Biochemist: The target is a PemK/MazF family toxin of a type II toxin-antitoxin system from Verrucomicrobiota, and the binder is a nanobody.

Target sequence: MKPWDIYTYEFEGAGAHPAVIVSHPDRVAKADWINVLLCTTQRANRPPKETEVRLNGADGLDWETLCRCDALWLVEKSKLKGKRGTVAQVRRRQIVNKINAAMGWKLV

Starting nanobody: EVQLVESGGGLVQPGRSLTLSCAASGFSVSDLPMGWYRQAPGKQRELVAAINDDGTRYADSVKGRFTISRDNAKNSIYLQMNSLRPEDTALYYCAAHDERKYQTYWGQGTQVTVSS

This is the structural model for those sequences.
């Protein structure tokens, strides 16, 4: 289990969703609780929001999926099930930039 | 048990039309996002068209030529494919996505071959 891996997680009140691991490698290896981004199905008439990145078969997801870069969760690592894939290298910078934008952080 | 059964594929000449059908059982086609995907040899499976209660969406390569529709009474979705091109040659799959379980159900696929 590594950063950028995509697992399935049962989110309270929402059901099973893809979860993109975004914690530091050391935390992923050692901690019981790690940070993930919640992903949702891309619906037909809903374009990706500015805080979302589209994932697809290149990332190991069989249905087109929106990675919600503003939906950062702390989840129990032992409840991450069924590895689905890994975020393709070309998308990772875009996701990081959108996490930063969603948090409102400015470089100092 | 969810089942999706595609039909209507075949060999056609460029510029001709085909209609694909997908009969669903085990759920209502109005309850789940559904769509058509295609896979050409040596390529990744790609979305062609999607439909749910909120509307339709198409891949850029098929906009204006393909139309997805559904018939709730027949519990089926369709893909009308007009102005077919050789690059549309692929195995076409019907798919339904359970958003609560994040699980996609696939049909067996129907072959469309566009060749002179």
């Amino acid at each position: 289990m590594k950063p950028w891996d995509i697992y399935t997680y049962e989110f309270e009140g929402a059901g099973a969703h893809p979860a993109v691991i975004v914690s530091h490698p050391d935390r992923v290896a050692k901690a019981d609780w790690i940070n993930v981004l919640l992903c949702t199905t891309q619906r037909a008439n809903r374009p990706p929001k500015e805080t979302e990145v589209r994932l697809n078969g290149a990332d190991g997801l069989d249905w087109e999926t929106l990675c919600r870069c503003d939906a950062l969760w702390l989840v129990e690592k032992s409840k991450l099930k069924g590895k689905r894939g890994t975020v393709a290298q070309v998308r990772r910078r875009q996701i990081v930039n959108k996490i930063n934008a969603a948090m409102g952080w400015k470089l100092v | 048990e969810v089942q999706l059964v595609e039909s209507g594929g075949g060999l056609v000449q460029p510029g001709r039309s085909l209609t694909l059908s997908c009969a669903a059982s085990g759920f209502s086609v109005s309850d789940l996002p559904m769509g058509w995907y295609r896979q050409a040899p040596g390529k990744q499976r790609e979305l062609v068209a999607a439909i749910n209660d909120d509307g339709t969406r198409y891949a850029d390569s098929v906009k204006g030529r393909f139309t997805i529709s559904r018939d709730n009474a027949k519990n089926s979705i369709y893909l009308q494919m007009n102005s077919l091109r050789p690059e549309d040659t692929a195995l076409y799959y019907c798919a339904a996505h359970d958003e609560r379980k994040y699980q996609t159900y696939w049909g067996q696929g129907t072959q469309v071959t566009v060749s002179s």

How does this design sit on the toxin?

Structural biologist: All structures and outcomes here are computed predictions, assessed at the interface, rather than measurements. Numbering runs sequentially along each chain.

The binder's Tyr37, Ala95, His97 and Thr104 gather around target Trp63. In CDR2, Asp54 forms a salt bridge with target Arg43, and Arg57 with target Glu64. In CDR3, Glu99 also pairs with target Arg43, while Tyr102 lies against target Pro18, Thr65 and Arg84.

Biochemist: What does p.Glu99Ser/p.Tyr102Ile do to the nanobody?

Structural biologist: This variant underperforms the start in silico. Serine lacks the charge that pairs Glu99 with target Arg43, and isoleucine lacks tyrosine's ring and its capacity to hydrogen-bond to target Thr65. Either could matter, but the variant has no reliable placement, so its new contacts are unknown.

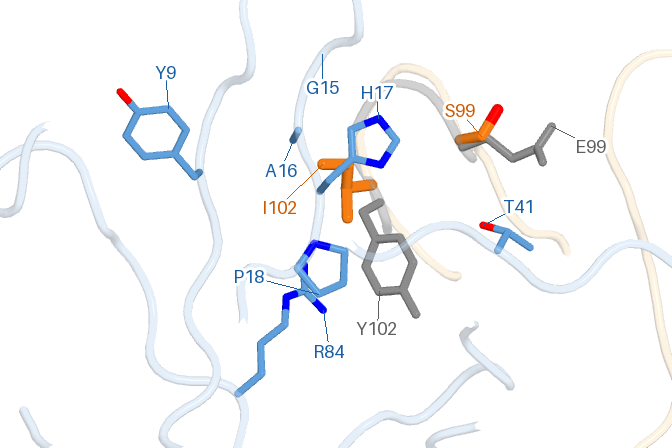
Substitutions p.Glu99Ser/p.Tyr102Ile are overlaid on the earlier pose, with old side chains gray, new ones orange and target residues, including Pro18, Thr41 and Arg84, blue. Each close-up shows one of several predicted models, with close polar atoms joined by dashes; only those that persist from model to model count as bonds in the text.

Biochemist: And p.Arg100Lys/p.Tyr102Trp?

Structural biologist: It outperforms the start in silico and becomes the running best. Trp102 keeps tyrosine's contacts with target Pro18, Thr65 and Arg84, including the backbone hydrogen bond to Arg84. It gives up the hydrogen bond to target Thr65 but reaches target Ala16, His17, Thr40 and Thr41. Lys100, like the arginine, only grazes target Ala16. The broader indole ring probably covers this patch better, though the substitutions are not separated.

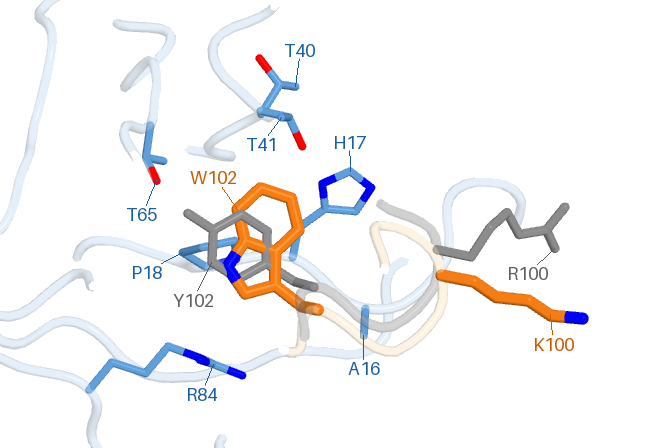
Substitutions p.Arg100Lys/p.Tyr102Trp appear with target Ala16, Pro18, Thr65 and Arg84.

Biochemist: What about p.Asn52Glu/p.Arg57Ser/p.Trp102Phe/p.Thr104Ser?

Structural biologist: In silico it falls far below the running best, and its position is uncertain. Serine cannot reproduce Arg57's salt bridge to target Glu64, and phenylalanine offers less surface than Trp102. Both are plausible costs, whereas Asn52 and Thr104 have little contact to lose.

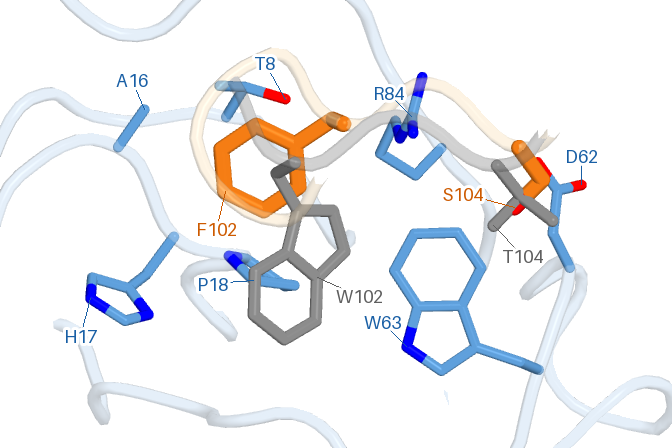
Substitutions p.Trp102Phe/p.Thr104Ser are shown with target Pro18, Asp62, Trp63 and Arg84.

Biochemist: How does p.Thr56Val/p.Arg57Leu/p.Glu99Tyr/p.Trp102Leu fare?

Structural biologist: It underperforms heavily in silico, with no dependable pose. The charges that pair Arg57 with target Glu64 and Glu99 with target Arg43 disappear together with the indole at 102. Hydrophobic character alone seems a poor replacement for that mix of charge and shape.

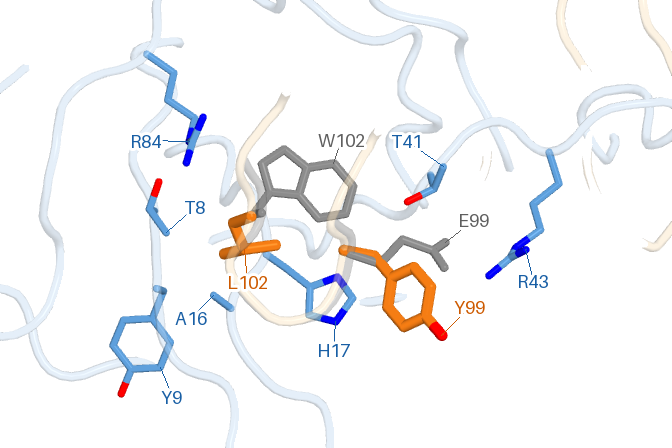
Substitutions p.Glu99Tyr/p.Trp102Leu are overlaid on the earlier pose beside target Thr41, Arg43 and Arg84.

Biochemist: And p.Pro33Ala/p.Asp54Thr/p.Gly55Glu/p.Trp102Tyr?

Structural biologist: This variant underperforms by a wide margin in silico and cannot be placed reliably. Pro33 in CDR1 rests against target Trp63 in the running best, while Asp54 and Gly55 barely reach the toxin. Replacing the proline and returning to the smaller tyrosine may weaken two patches at once.

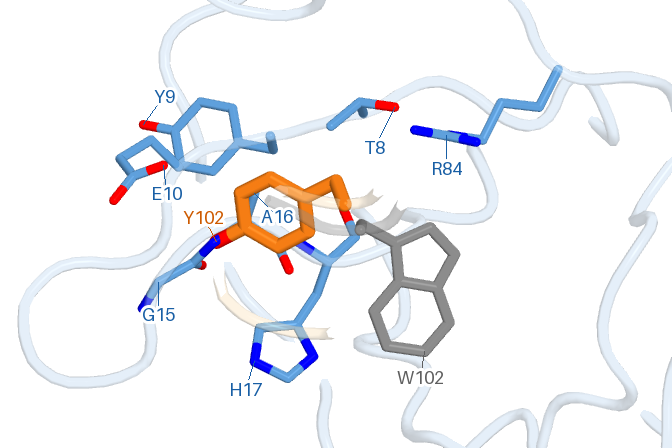
Substitution p.Trp102Tyr is overlaid on the earlier pose near target Ala16, His17 and Arg84.

Biochemist: What happens with p.Gly35Ile/p.Asn52Val/p.Gly55Ala/p.Glu99Arg?

Structural biologist: It underperforms severely in silico. No clear pose emerges, but arginine at 99 would turn an attraction to target Arg43 into repulsion. Isoleucine at 35 might also crowd target Trp63, which the glycine only brushes.

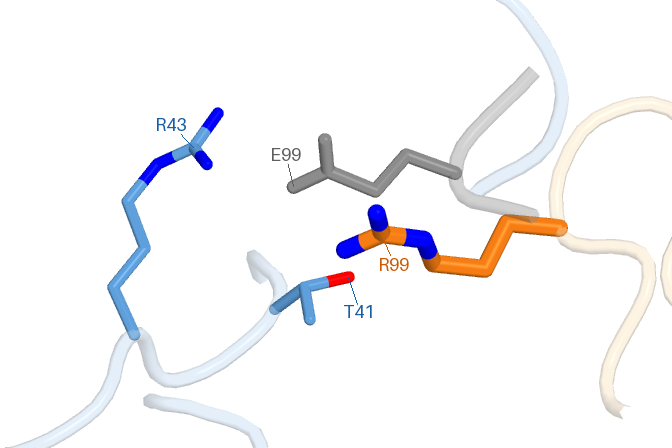
Substitution p.Glu99Arg appears with target Thr41 and Arg43.

Biochemist: What about p.Lys100Trp/p.Trp102Lys?

Structural biologist: The swap greatly underperforms in silico, leaving the docking unresolved. It moves tryptophan from a broad contact patch to a position that merely skims target Ala16, and could put a positive lysine near target Arg84. The ring's location apparently matters.

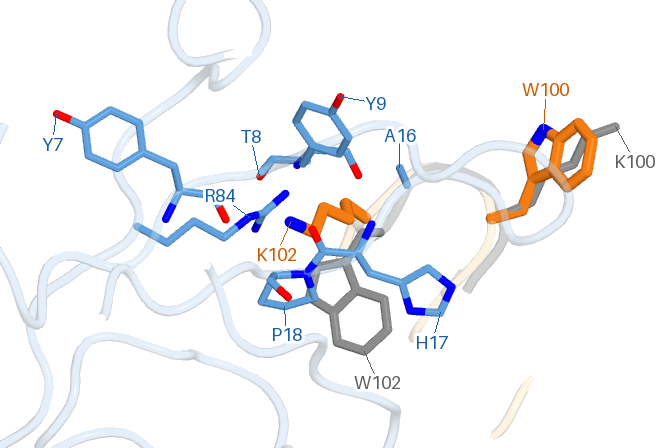
Substitutions p.Lys100Trp/p.Trp102Lys are overlaid on the earlier pose beside target Ala16, Pro18 and Arg84.

Biochemist: And p.Pro33Tyr/p.Arg57Lys?

Structural biologist: That pair underperforms the running best in silico. Tyrosine may be too bulky where Pro33 meets target Trp63. Lysine keeps the charge that Arg57 offers target Glu64, with a shorter reach. Without a trustworthy pose, neither can be singled out.

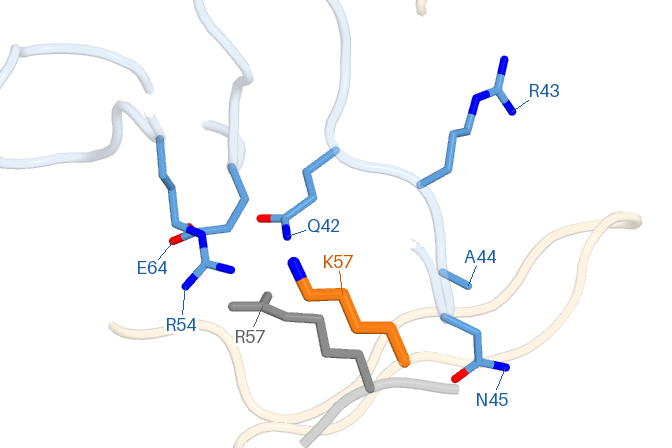
Substitution p.Arg57Lys is shown with target Gln42, Ala44, Arg54 and Glu64.

Biochemist: How about p.Asp54Trp/p.Thr104Phe?

Structural biologist: In silico it underperforms substantially. In the running best, Asp54 only skirts target Arg43 to Asn45, and Thr104 lightly meets target Asp62 and Trp63. Such faint contacts don't explain the drop, and the variant's placement is unclear. Large rings may simply not fit.

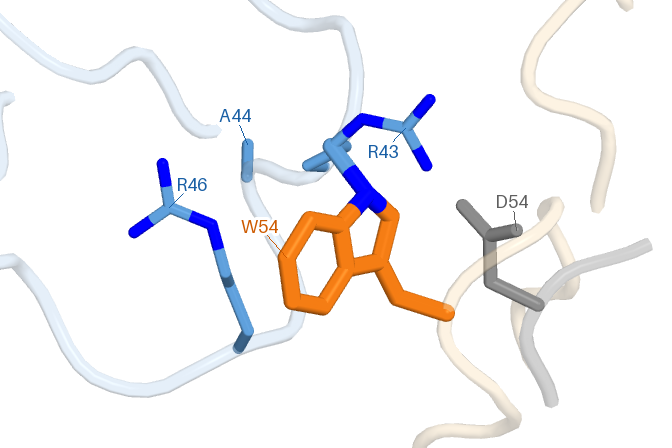
Substitution p.Asp54Trp appears beside target Arg43, Ala44 and Arg46.

Biochemist: What does p.Gly35Tyr/p.Ala50Val give?

Structural biologist: A large loss in silico, with no settled pose. Gly35 just reaches target Trp63, and Ala50 just reaches target Ala44. Their value may lie in being small enough to let the toxin approach.

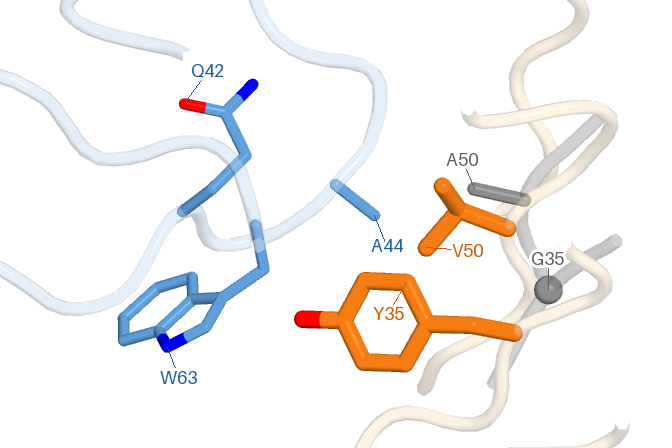
Substitutions p.Gly35Tyr/p.Ala50Val are shown with target Gln42, Ala44 and Trp63.

Biochemist: And p.Ala95Phe/p.Glu99Asp?

Structural biologist: It underperforms sharply in silico, and its contacts cannot be assigned. Aspartate keeps Glu99's charge but is one carbon shorter, perhaps too short to engage both target Thr41 and Arg43. Phenylalanine at 95 could also obstruct target Trp63, which alanine scarcely meets.

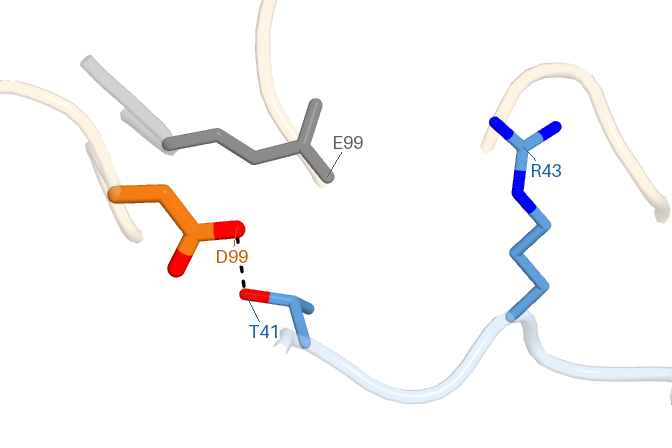
Substitution p.Glu99Asp appears with target Thr41 and Arg43.

Biochemist: What about p.Thr56Tyr/p.Trp102Asn?

Structural biologist: This one lands far behind the running best in silico, without a credible pose. Thr56 is marginal beside target Ala44 and Asn45, so the likelier cost is exchanging Trp102's broad face for a small polar amide.

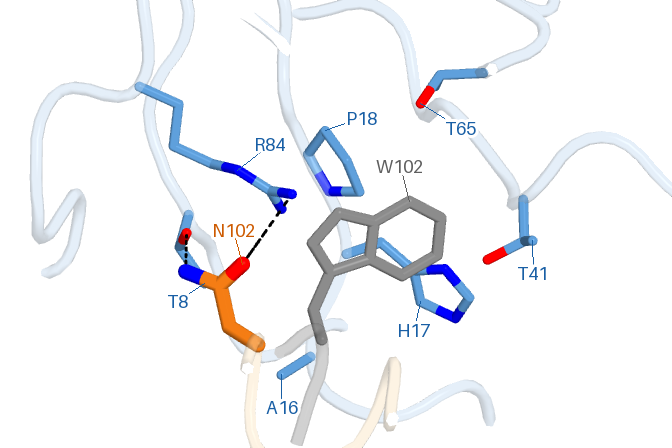
Substitution p.Trp102Asn is shown with target His17, Pro18, Thr65 and Arg84.

Biochemist: How does p.Asn52Asp/p.Gly55Ala fare?

Structural biologist: It outperforms the running best in silico, and both substitutions are carried forward. Two marginal CDR2 positions now engage the toxin: Asp52 sits against target Ala44 and hydrogen-bonds to its backbone, while Ala55 meets target Ala44 and Asn45. A carboxylate accepts backbone hydrogen bonds well and a methyl adds surface, so either may help.

Elsewhere, His97 gains a hydrogen bond to target Thr41, and Glu99 bonds to that residue's backbone and contacts target His17. Arg57 loses its salt bridge to target Glu64, and Trp102 its contact with target Ala16.

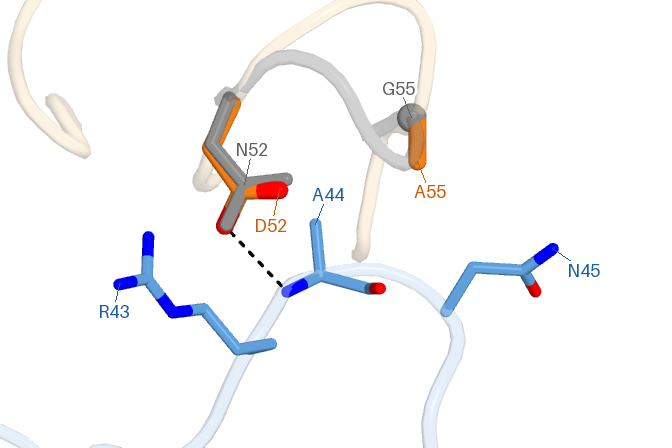
Substitutions p.Asn52Asp/p.Gly55Ala appear beside target Arg43, Ala44 and Asn45.

Biochemist: And p.Thr56Tyr/p.Arg57Thr/p.Ala96Val/p.Thr104Tyr?

Structural biologist: Against the new running best, it greatly underperforms in silico. Threonine may not span Arg57's contacts with target Gln42 and Ala44. The other substitutions add bulk, notably where Thr104 meets target Asp62. Crowding is plausible, but the pose is too uncertain to show it.

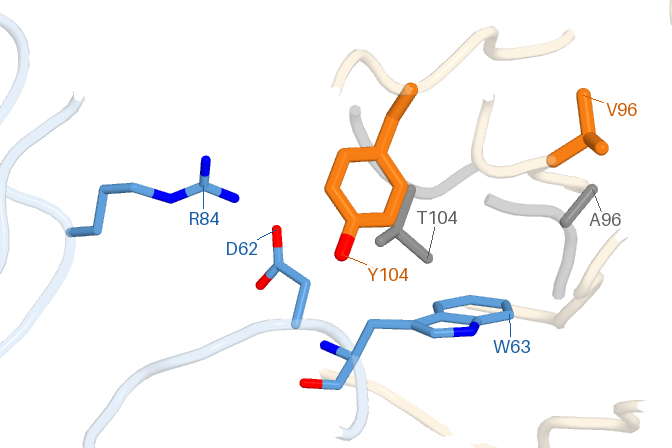
Substitutions p.Ala96Val/p.Thr104Tyr are shown with target Asp62, Trp63 and Arg84.

Biochemist: What happens with p.Pro33Tyr/p.Arg57Gly/p.Glu99Asp/p.Trp102Phe?

Structural biologist: It underperforms heavily in silico and lacks a reliable placement. All three loops change at contact points: Pro33 against target Arg43 and Trp63, Arg57 against target Gln42 and Ala44, and Glu99 and Trp102 against target His17 and Thr41. Several losses may add up.

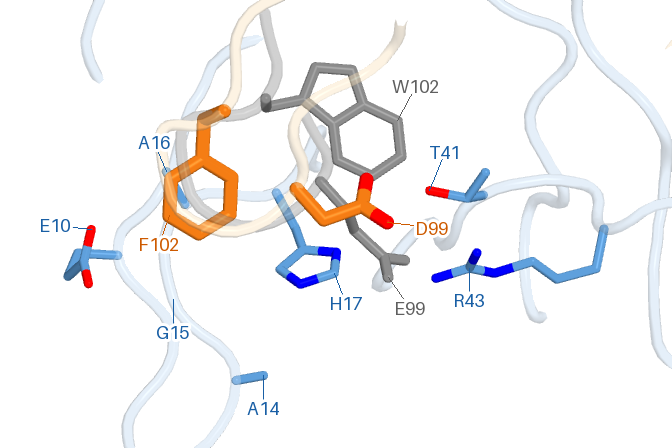
Substitutions p.Glu99Asp/p.Trp102Phe are overlaid on the earlier pose near target His17, Thr41 and Arg43.

Biochemist: What about p.Leu32Tyr/p.Ala55Gly/p.Arg57Lys/p.Gln103Glu?

Structural biologist: In silico this variant outperforms the running best and replaces it. Lys57 stays against target Ala44, hydrogen-bonds to target Gln42 and no longer shows arginine's close approach to target Arg54, which may ease repulsion. Lysine also appears in an underperforming pair with p.Pro33Tyr, so any benefit seems to depend on context.

Restoring Gly55 loosens contact with target Ala44 and Asn45, but Asp54 gains a backbone hydrogen bond to that asparagine. Trp102 regains target Ala16, while Glu99 loses target His17 and its bond to the target Thr41 backbone. Positions 32 and 103 make no persistent contact before or after, so contacts cannot explain any part they play.

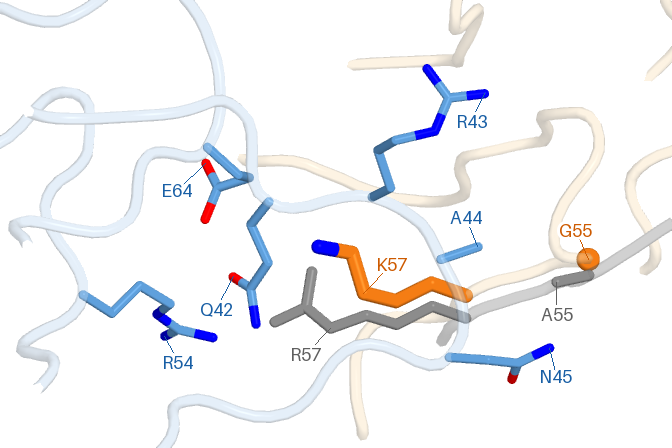
Substitutions p.Ala55Gly/p.Arg57Lys appear with target Gln42, Ala44, Asn45 and Arg54.

Biochemist: And p.Trp102Ile/p.Thr104Ile?

Structural biologist: It underperforms by a large margin in silico, with its docking undetermined. Branched isoleucine is unlikely to cover the patch under Trp102's flat ring. At 104 it removes a hydroxyl beside target Asp62 and Trp63, which may suit the acidic neighbor poorly.

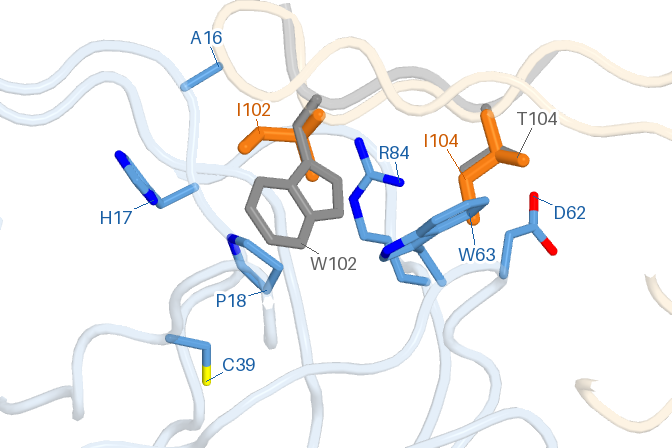
Substitutions p.Trp102Ile/p.Thr104Ile are overlaid on the earlier pose beside target Pro18, Asp62, Trp63 and Arg84.

Biochemist: How about p.Ser28Thr/p.Trp102Tyr?

Structural biologist: In silico it underperforms steeply, and no convincing pose results. Ser28 has no lasting contact with the toxin, which points to position 102. Even the starting design's tyrosine appears unable to stand in for tryptophan here, although an indirect effect of Thr28 remains possible.

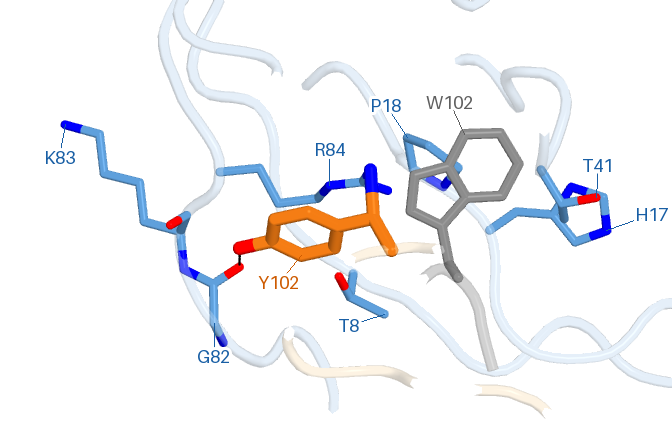
Substitution p.Trp102Tyr is shown with target His17, Pro18, Thr41 and Arg84.

Biochemist: What does p.Pro33Lys/p.Asp52Glu/p.Lys57Ser/p.Thr104Ser do?

Structural biologist: It strongly underperforms the running best in silico, and its new contacts are unknown. Glutamate may overshoot Asp52's hydrogen bond to the target Ala44 backbone, and serine may fall short of Lys57's bond to target Gln42. Replacing Pro33 and Thr104 could also disturb the fit around target Trp63.

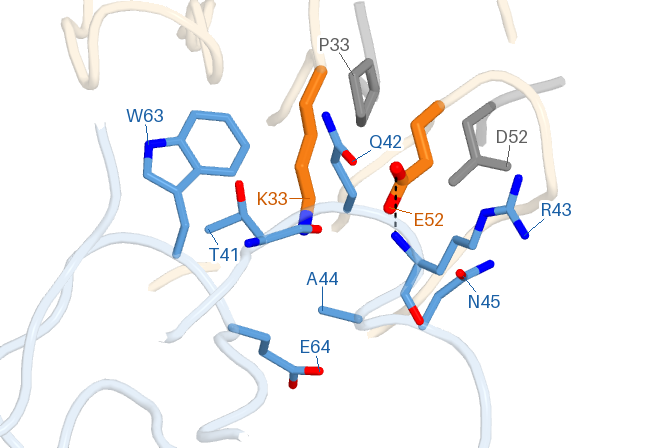
Substitutions p.Pro33Lys/p.Asp52Glu appear with target Arg43, Ala44 and Trp63.

Biochemist: Which design comes out best overall?

Structural biologist: The one carrying p.Leu32Tyr/p.Asn52Asp/p.Arg57Lys/p.Arg100Lys/p.Tyr102Trp/p.Gln103Glu. It far outperforms the start in silico, and its interface is predicted with moderate confidence.

Final sequence: EVQLVESGGGLVQPGRSLTLSCAASGFSVSDYPMGWYRQAPGKQRELVAAIDDDGTKYADSVKGRFTISRDNAKNSIYLQMNSLRPEDTALYYCAAHDEKKWETYWGQGTQVTVSS

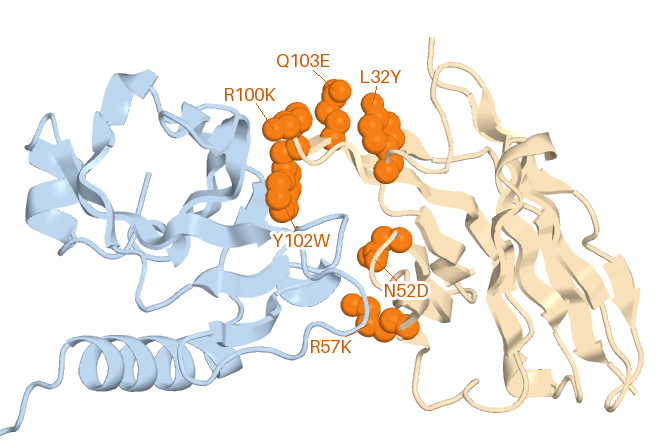
The whole final complex shows the target in pale blue and the binder in pale orange, with side chains that differ from the start as orange spheres.

Biochemist: So what does this target want from a binder?

Structural biologist: In CDR3, the predictions favor tryptophan at 102, spread across target Ala16 to Pro18, Thr40, Thr41, Thr65 and Arg84. They favor glutamate at 99, long enough to hydrogen-bond to target Thr41 and pair with target Arg43. Lys100 adds a backbone-to-backbone hydrogen bond with target Ala16.

In CDR2, they favor a short acceptor, Asp52, for the target Ala44 backbone and a long donor, Lys57, for target Gln42. Around target Trp63, they favor keeping Pro33, Tyr37, His97 and Thr104, with framework Leu47 and Trp106 meeting target Glu64 and Asp62, respectively.

Every variant combines substitutions, so these preferences are inferences. With that limit, the predictions argue against shrinking position 102, shortening or removing the acid at 99, replacing Pro33, and adding bulk at 35, 50, 54, 56, 95 or 104, where light contact need not mean spare room.